# Nanobody design against an Arcobacteraceae sugar-nucleotide hydrolase

The target was UDP-2,4-diacetamido-2,4,6-trideoxy-beta-L-altropyranose hydrolase from Arcobacteraceae, and the sequence used may be just one domain of it.

Target sequence: MKKILFRCDSSSTIGLGHVKRCLVLAKRLEEQNKDLHIAFSTLDLKGNINQEILKNGFVIYFLKDTNVNFLNDILKKQGIDFLIIDSYDIDDVFEKNIK

Starting nanobody (VHH): QVQLQESGGGLVQAGGSLRLSCTVSGRTRSILVMGWFRQAAGKGREFVAAMDLLSGSTYHTDSVKGRFTISKDSAKNTMYLQMNSLKPEDTAVYYCAHSRILFEGDFGLDLFNWGQGTQVTVSS

Predicted complex (target, then binder):
Amino acid sequence: MKKILFRCDSSSTIGLGHVKRCLVLAKRLEEQNKDLHIAFSTLDLKGNINQEILKNGFVIYFLKDTNVNFLNDILKKQGIDFLIIDSYDIDDVFEKNIK
Amino acid sequence: QVQLQESGGGLVQAGGSLRLSCTVSGRTRSILVMGWFRQAAGKGREFVAAMDLLSGSTYHTDSVKGRFTISKDSAKNTMYLQMNSLKPEDTAVYYCAHSRILFEGDFGLDLFNWGQGTQVTVSS
């Protein structure tokens, strides 16, 4: 079973596009392969659409801040196969193969 | 939806051991965290222990560290709480719980959905 973690945020300032794009991709991946575990990692920012992630049946690791320590712990301990980042600061969606 | 069924509660003498079970059925994709809360008579519900089901990472409240161990049997879809060195202050209704969400270090009551609870009574 492949484990995929999406790292994306939404807010009134960041906008909603990062999460919306990640949701489209997550749903397509789930349609194509039922052996996936898909989780999202997000900040809990004002004006976010994180509830749309939950409505689509996905699970969320909520981050306290942009400090990478908690996210790195998740990546190391969880056996995440793919990290997908869609971030204002990183530009563009890209796939990170952790193994 | 997700359904929880607790079992294993009962009466035990101080210093004894008890193992609680929580059988899970339904849509497991909707579960990130499973765990246990407890409520002593006349008190609020408090966090006891939890497991992140993707990583296997475990969390315990300080008063049970070293005495309680959370584990799972994936073949039986069952989570366990092994309670050793029980004390009278561990007397409570114990609730199995699940959440789609994990905040680091935050096991707020509003984040979880619970089972019916099972009584644990530790006699002196």

The site centred on the target strand running from V59 to F62, with K3, L36 and H37 on other strands. Helices contributed E30, L54, N56, K77 and Q78, and loops added K34, D35, D44, G57, F58 and K64.

All structures and outcomes here came from computational prediction, and real binding may differ. Numbering is sequential along each chain and follows no antibody scheme. Mutations always refer to the binder, and target residues are marked as such.

In the starting model, the binder's CDR3 paired backbone to backbone with target I60 and F62. CDR1 reached target E30, G57, V59 and Y61, while CDR2 met target K3, H37, Y61 and Q78. Each variant was made from the running best, initially the starting nanobody, and compared with it.

## Variant 1: R29P

R29P, in CDR1, ranked worse than the starting design. The arginine had formed a salt bridge with target E30, packed against target G57 and hydrogen-bonded to its backbone. Proline offers neither a charge nor a hydrogen-bond donor, and it restricts the loop. The variant could not be placed reliably on the target and was dropped.

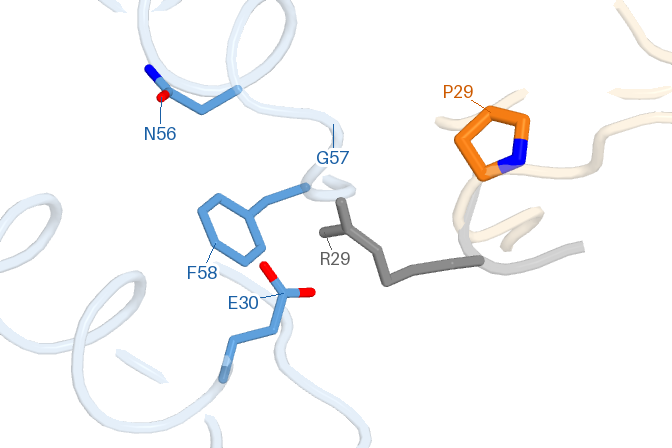
R29P laid onto the earlier design's pose near target E30 and G57, with the old side chain in gray, the new one in orange and target residues in blue. In every panel, a dashed line is a polar contact in that particular model; the text follows the consensus of the predictions, so the two can differ.

## Variant 2: R29N

The predicted effect of R29N was strongly negative. Asparagine can donate hydrogen bonds, but it is neutral and much shorter than arginine, and the binding mode again became uncertain. In this design, the reach of R29 to target E30 and G57 probably helped hold CDR1 in place, and the arginine stayed.

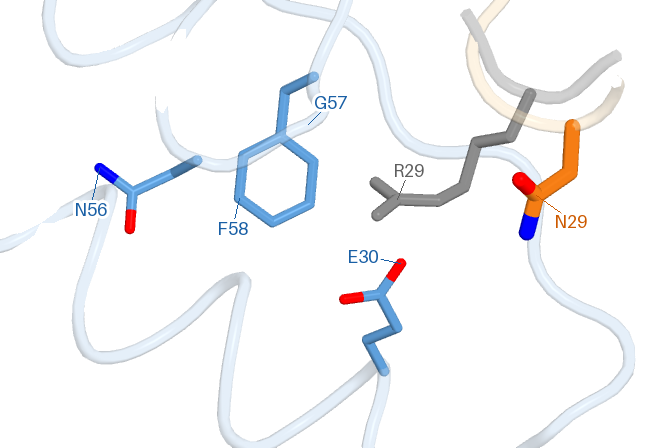
R29N beside target E30, N56 and G57.

## Variant 3: F103M

F103M, in CDR3, was predicted to be harmful and was set aside. The phenylalanine had rested against target F62, whereas the methionine variant had no dependable pose. A flexible side chain may have replaced the ring's packing poorly while adding no polar interaction in return.

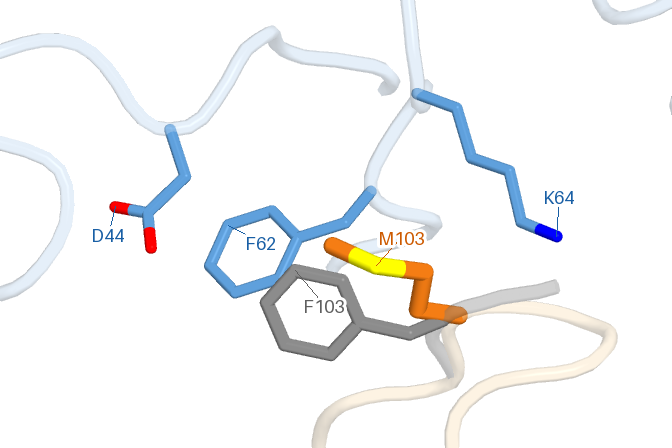
F103M with target D44, F62 and K64.

## Variant 4: L32V

With L32V, the nanobody was expected to be a much weaker binder. L32 in CDR1 had lain against target V59 and Y61, which point out from the same face of the strand. Valine is also hydrophobic, but it is shorter and branches nearer the backbone, so it may not have spanned this patch. The model found no convincing complex, and leucine was retained.

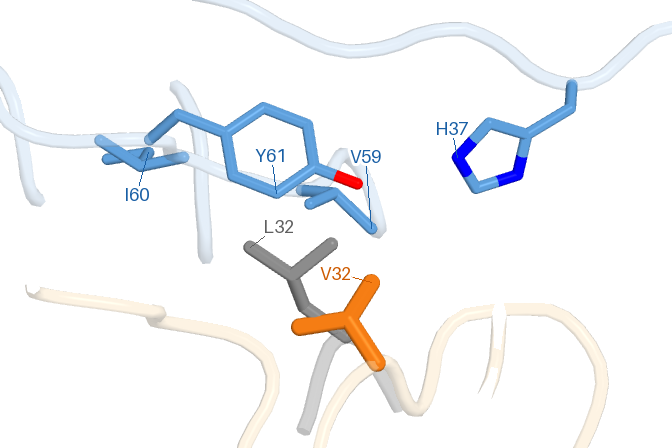
L32V next to target V59 and Y61.

## Variant 5: E104S

E104S ranked far worse than the running best. This CDR3 glutamate had packed against target F70, close to lysines of the target. Serine removed both the length and the negative charge, and either loss could explain why the variant lacked a well-defined pose. It was discarded.

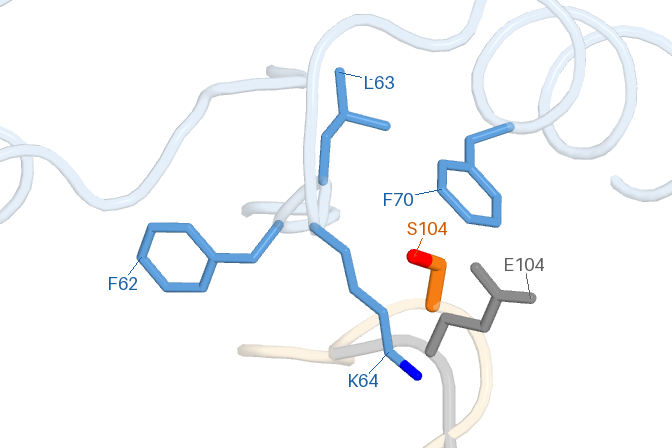
E104S near target K64 and F70.

## Variant 6: L54N

L54N, in CDR2, was predicted to be beneficial and became the running best. The leucine had packed against target H37 and hydrogen-bonded to target K3 through its own backbone. Asparagine formed hydrogen bonds with target K3 and with both the side chain and backbone of target Q78. A small amide, able to donate and accept, appeared to suit this polar corner better than a hydrocarbon.

Other contacts shifted too. Binder F103 gained packing against target K64, and binder E104 formed a salt bridge with target K77. Binder D52 let go of target Y61, and binder S55 stopped packing against target Q78.

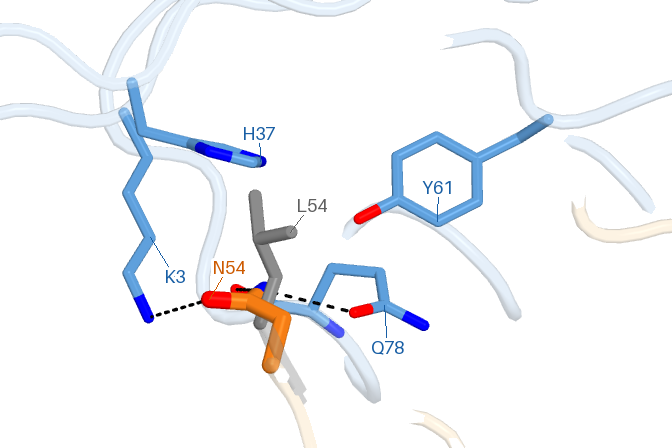
L54N among target K3, H37, Y61 and Q78.

## Variant 7: L102R

The model predicted L102R to be highly deleterious, so it was not kept. L102 sat in the middle of the CDR3 pairing, its backbone hydrogen-bonded to target I60 and F62 and its side chain against target Y61. With arginine, no trustworthy pose emerged. Arginine has the same backbone groups, so the likelier problem was a long, charged side chain where a compact hydrophobic one had fitted.

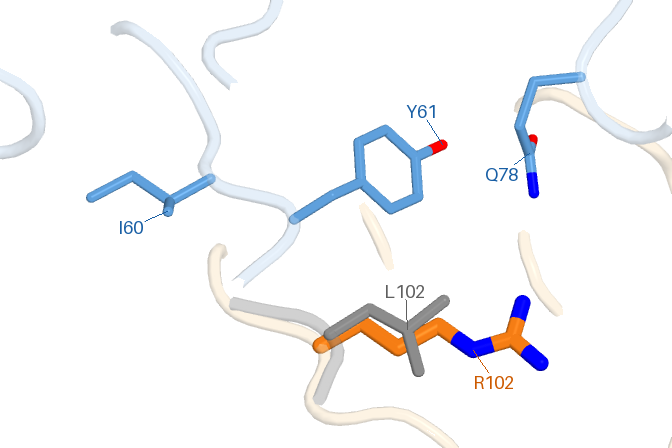
L102R beside target I60, Y61 and Q78.

## Variant 8: I101L and L102M

Together, I101L and L102M ranked far worse and were dropped. Binder I101 had packed against target L54 and F62, and binder L102 against target Y61 on the strand's other face. Both replacements were hydrophobic, yet the complex could no longer be modelled with confidence. Side-chain shape probably mattered in this stretch, although the loss could not be assigned to either mutation alone.

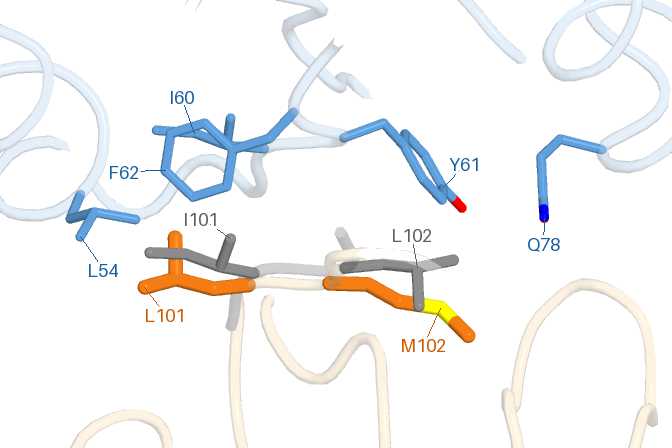
I101L and L102M with target L54, I60, Y61 and F62.

## Variant 9: E104T

E104T had a large negative predicted effect. In the running best, the glutamate formed a salt bridge with target K77, which a short, neutral threonine cannot make. As with serine, the placement of the nanobody became uncertain. Both results suggested that a hydroxyl was a poor substitute for the acid, and E104 remained.

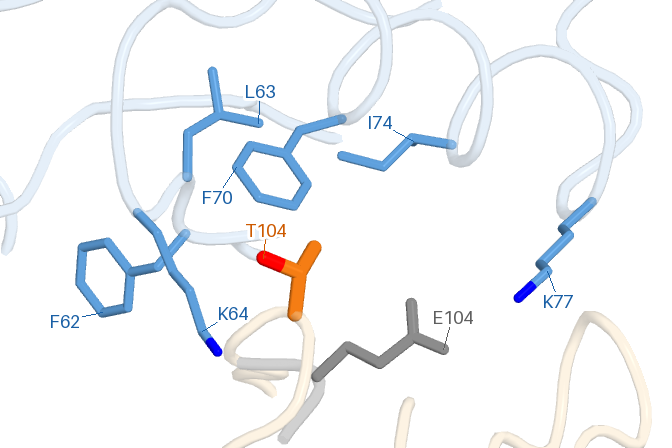
E104T near target K64, F70 and K77.

## Variant 10: I101P

I101P was predicted to be very harmful and was rejected. Isoleucine had covered target L54 and F62, but the proline variant settled into no reliable pose. Proline has less reach for that packing, and its ring may also have distorted the CDR3 backbone between the residues that paired with the target strand.

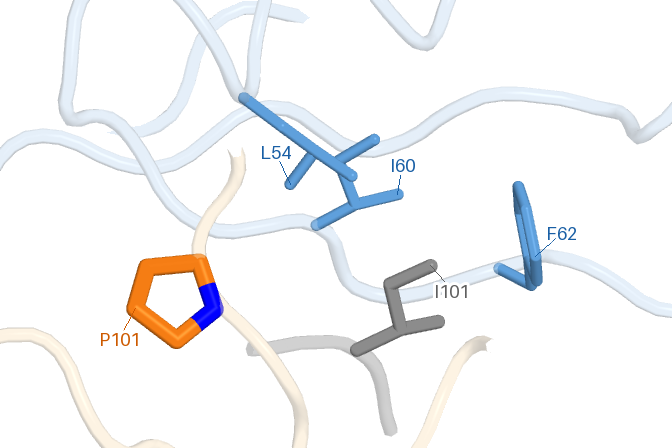
I101P laid onto the earlier design's pose, beside target L54, I60 and F62.

## Variant 11: N54L and F103D

The variant combining N54L and F103D was expected to be a weaker binder than the running best, which stayed unchanged. Restoring leucine exchanged the asparagine's hydrogen bonds for the original contacts with target K3 and H37. Binder D52 regained its hydrogen bond to target Y61, and binder S55 engaged target Q78.

In CDR3, phenylalanine had packed against target F62, L63 and K64. Aspartate still touched target F62 and formed a salt bridge with target K64. Undoing the favorable L54N plausibly accounted for some of the decline, so the effect of F103D itself remained unclear.

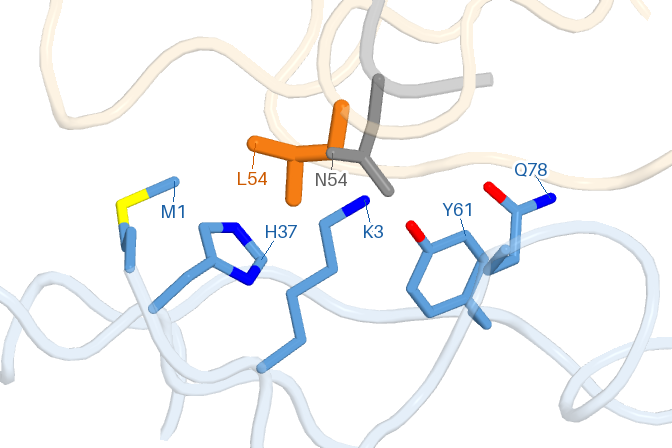
N54L with target K3, H37, Y61 and Q78.

## Variant 12: D52E and R100Q

D52E with R100Q ranked far better, and both mutations were carried forward. In CDR2, the aspartate had hydrogen-bonded to target Q78. Glutamate kept that bond and, being one carbon longer, also reached target K77 for a salt bridge. Nearby, binder N54 gained packing against target K3.

In CDR3, glutamine preserved the arginine's backbone pairing with target I60, its packing against target L54 and its hydrogen bond to that residue's backbone. It added a hydrogen bond to the backbone of target F58, and its shorter amide may have fitted these main-chain groups more closely. Either mutation, or both, could have produced the gain.

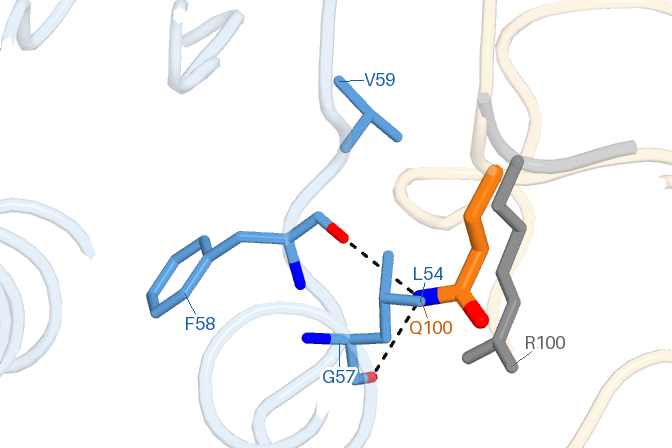
R100Q beside target L54, G57, F58 and V59.

## Variant 13: F103R

The predicted effect of F103R was positive, making this the new running best. Phenylalanine had packed against target F62 and K64. Arginine stayed against target F62 and extended to target D44, packing on it and forming a salt bridge. This combination of a long carbon chain and a positive tip may have supplied what methionine lacked, though methionine was tested in an earlier background. Elsewhere, binder R27 gained a hydrogen bond to the backbone of target G57, and binder N54 lost its packing against target H37.

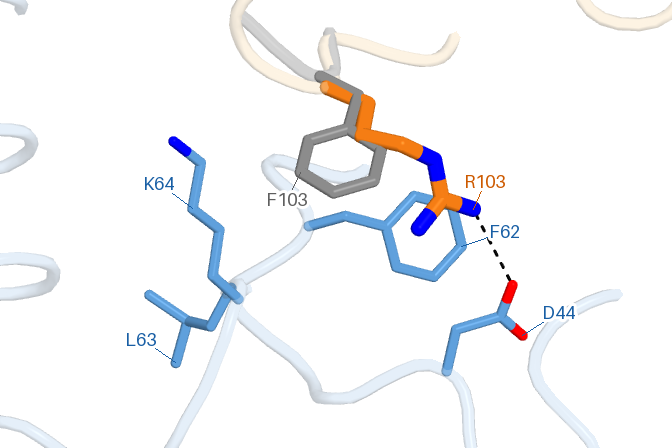
R103 replacing F103 near target D44, F62 and K64.

## Variant 14: R29Q

R29Q was predicted to be neutral, and the running best kept its arginine. By now, R29 formed a salt bridge with target E30 and a hydrogen bond to the backbone of target K34. Glutamine preserved only the hydrogen bond, and binder R103 also lost its packing against target D44.

The contrast with R29P and R29N had two plausible explanations. Glutamine is longer than either of those residues, and binder R27 now also paired with target E30, perhaps making the charge at position 29 dispensable.

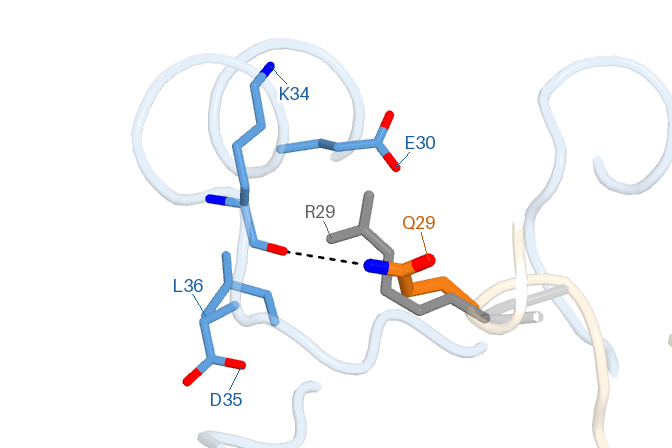
R29Q near target E30, K34 and D35.

## Variant 15: E52W

E52W was expected to give a much weaker binder and was discarded. The glutamate's salt bridge with target K77 and hydrogen bond to target Q78 disappeared, and tryptophan only grazed target Y61 and Q78. Binder S55 and S57 also lost hold of target K77, and binder R27 lost its hydrogen bond to target G57. The bulky, uncharged ring appeared to disrupt a polar network while gaining little packing.

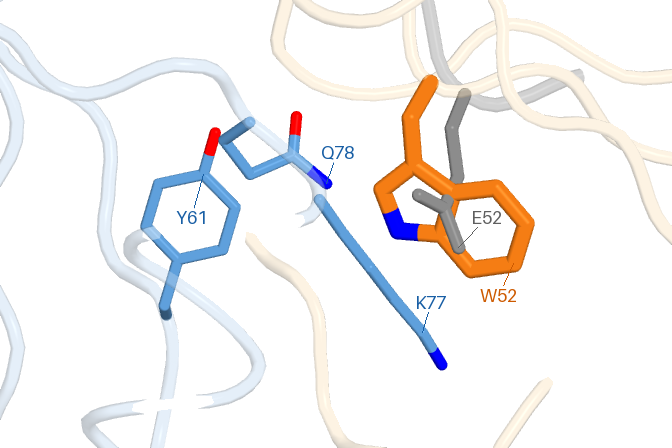
E52W with target Y61, K77 and Q78.

## Variant 16: E52D and L102R

Pairing E52D with L102R was predicted to be deleterious, and neither was adopted. The shorter aspartate kept the hydrogen bond to target Q78 but lost the salt bridge with target K77. Arginine this time preserved the leucine's backbone pairing and its packing against target Y61, so it could be accommodated in this background.

CDR1 shifted, however. Binder R27 lost its bonds to target E30 and G57, and binder R29 its bond to target K34. New packing of binder S30 on target G57 and binder N54 on target H37 apparently did not compensate. The share of each mutation was unresolved.

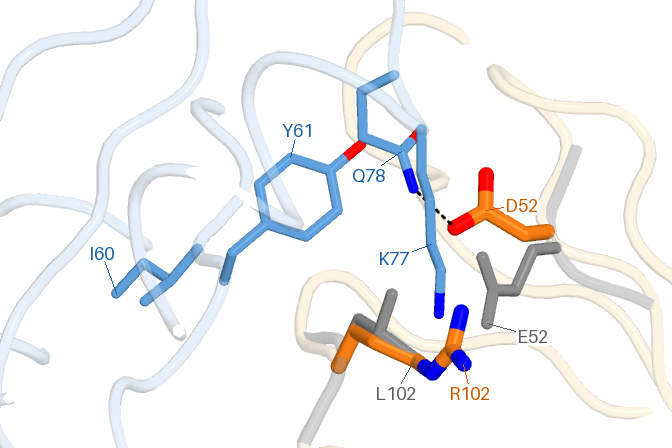
E52D and L102R near target I60, Y61, K77 and Q78.

## Variant 17: I31V

I31V, in CDR1, was predicted to be harmless but brought no gain, so isoleucine stayed. Both side chains only brushed target V59, which probably explained why removing a carbon mattered little. Binder N54 picked up packing against target H37, and the backbone of binder S55 hydrogen-bonded to target Q78, without an appreciable change in rank.

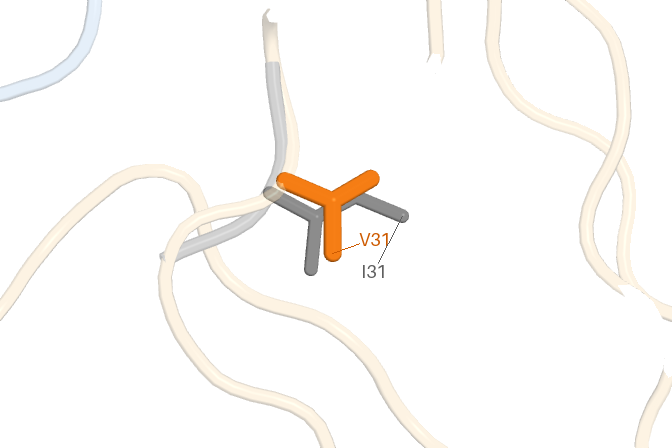
I31V, with no target residue close enough to be drawn.

## Variant 18: Y59R and E104L

Y59R with E104L ranked worse and was not retained. The CDR2 tyrosine had only skimmed target K77, while E104 at this stage formed a salt bridge with target K64. Neither replacement made a consistent contact with the target, and binder R103 lost its packing against target D44. Loss of the acid fitted the earlier results at position 104, but an arginine near target K77 may also have been unfavorable.

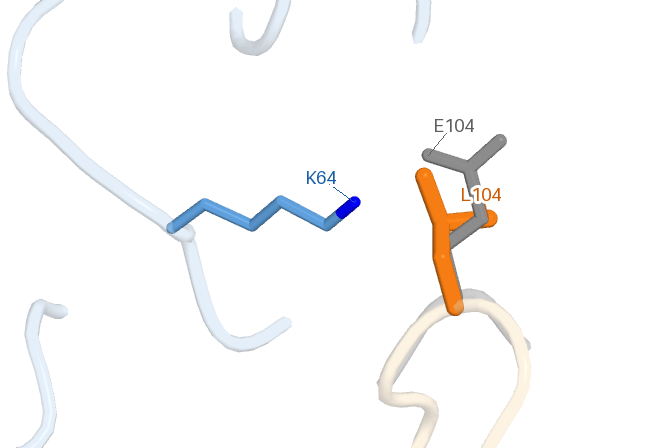
E104L near target K64.

## Final design

The overall best was variant 13, carrying D52E, L54N, R100Q and F103R. It ranked far better than the starting nanobody, and its interface was predicted with confidence.

Final sequence: QVQLQESGGGLVQAGGSLRLSCTVSGRTRSILVMGWFRQAAGKGREFVAAMELNSGSTYHTDSVKGRFTISKDSAKNTMYLQMNSLKPEDTAVYYCAHSQILREGDFGLDLFNWGQGTQVTVSS

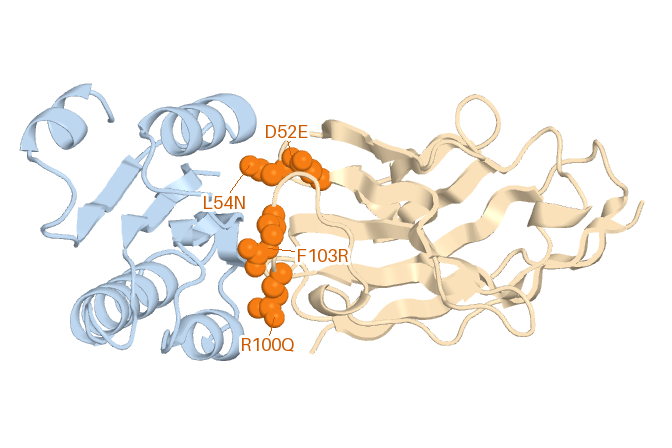
The whole final complex, with the target in pale blue, the binder in pale orange and the side chains that differ from the start as orange spheres.

## What the predictions favored

The predictions favored a hydrophobic centre with polar edges. At the centre, the backbones of binder Q100 and L102 paired with the target strand at I60 and F62. Binder I101 covered target L54 and F62, while binder L32 and L102 packed on the face bearing target V59 and Y61. Isoleucine at 101 and leucine at 32 and 102 fared best, and even similar hydrophobic replacements ranked lower. Glutamine at 100 bonded to the target backbone, though it was only tested together with D52E.

At the edges, the models preferred glutamate at binder position 52 for target K77 and Q78, and asparagine at 54 for target K3 and Q78. They favored arginine at 103 to span target F62 and D44, and an acid at 104 near target K64 and K77. In CDR1, arginines at 27 and 29 faced target E30, with glutamine tolerated at 29 in the final background. Position 31 accepted valine.

The changes to avoid, by these predictions, were proline at 29 or 101, asparagine at 29, a shorter side chain at 32, a bulky aromatic at 52, arginine at 102, methionine at 103 and loss of the acid at 104.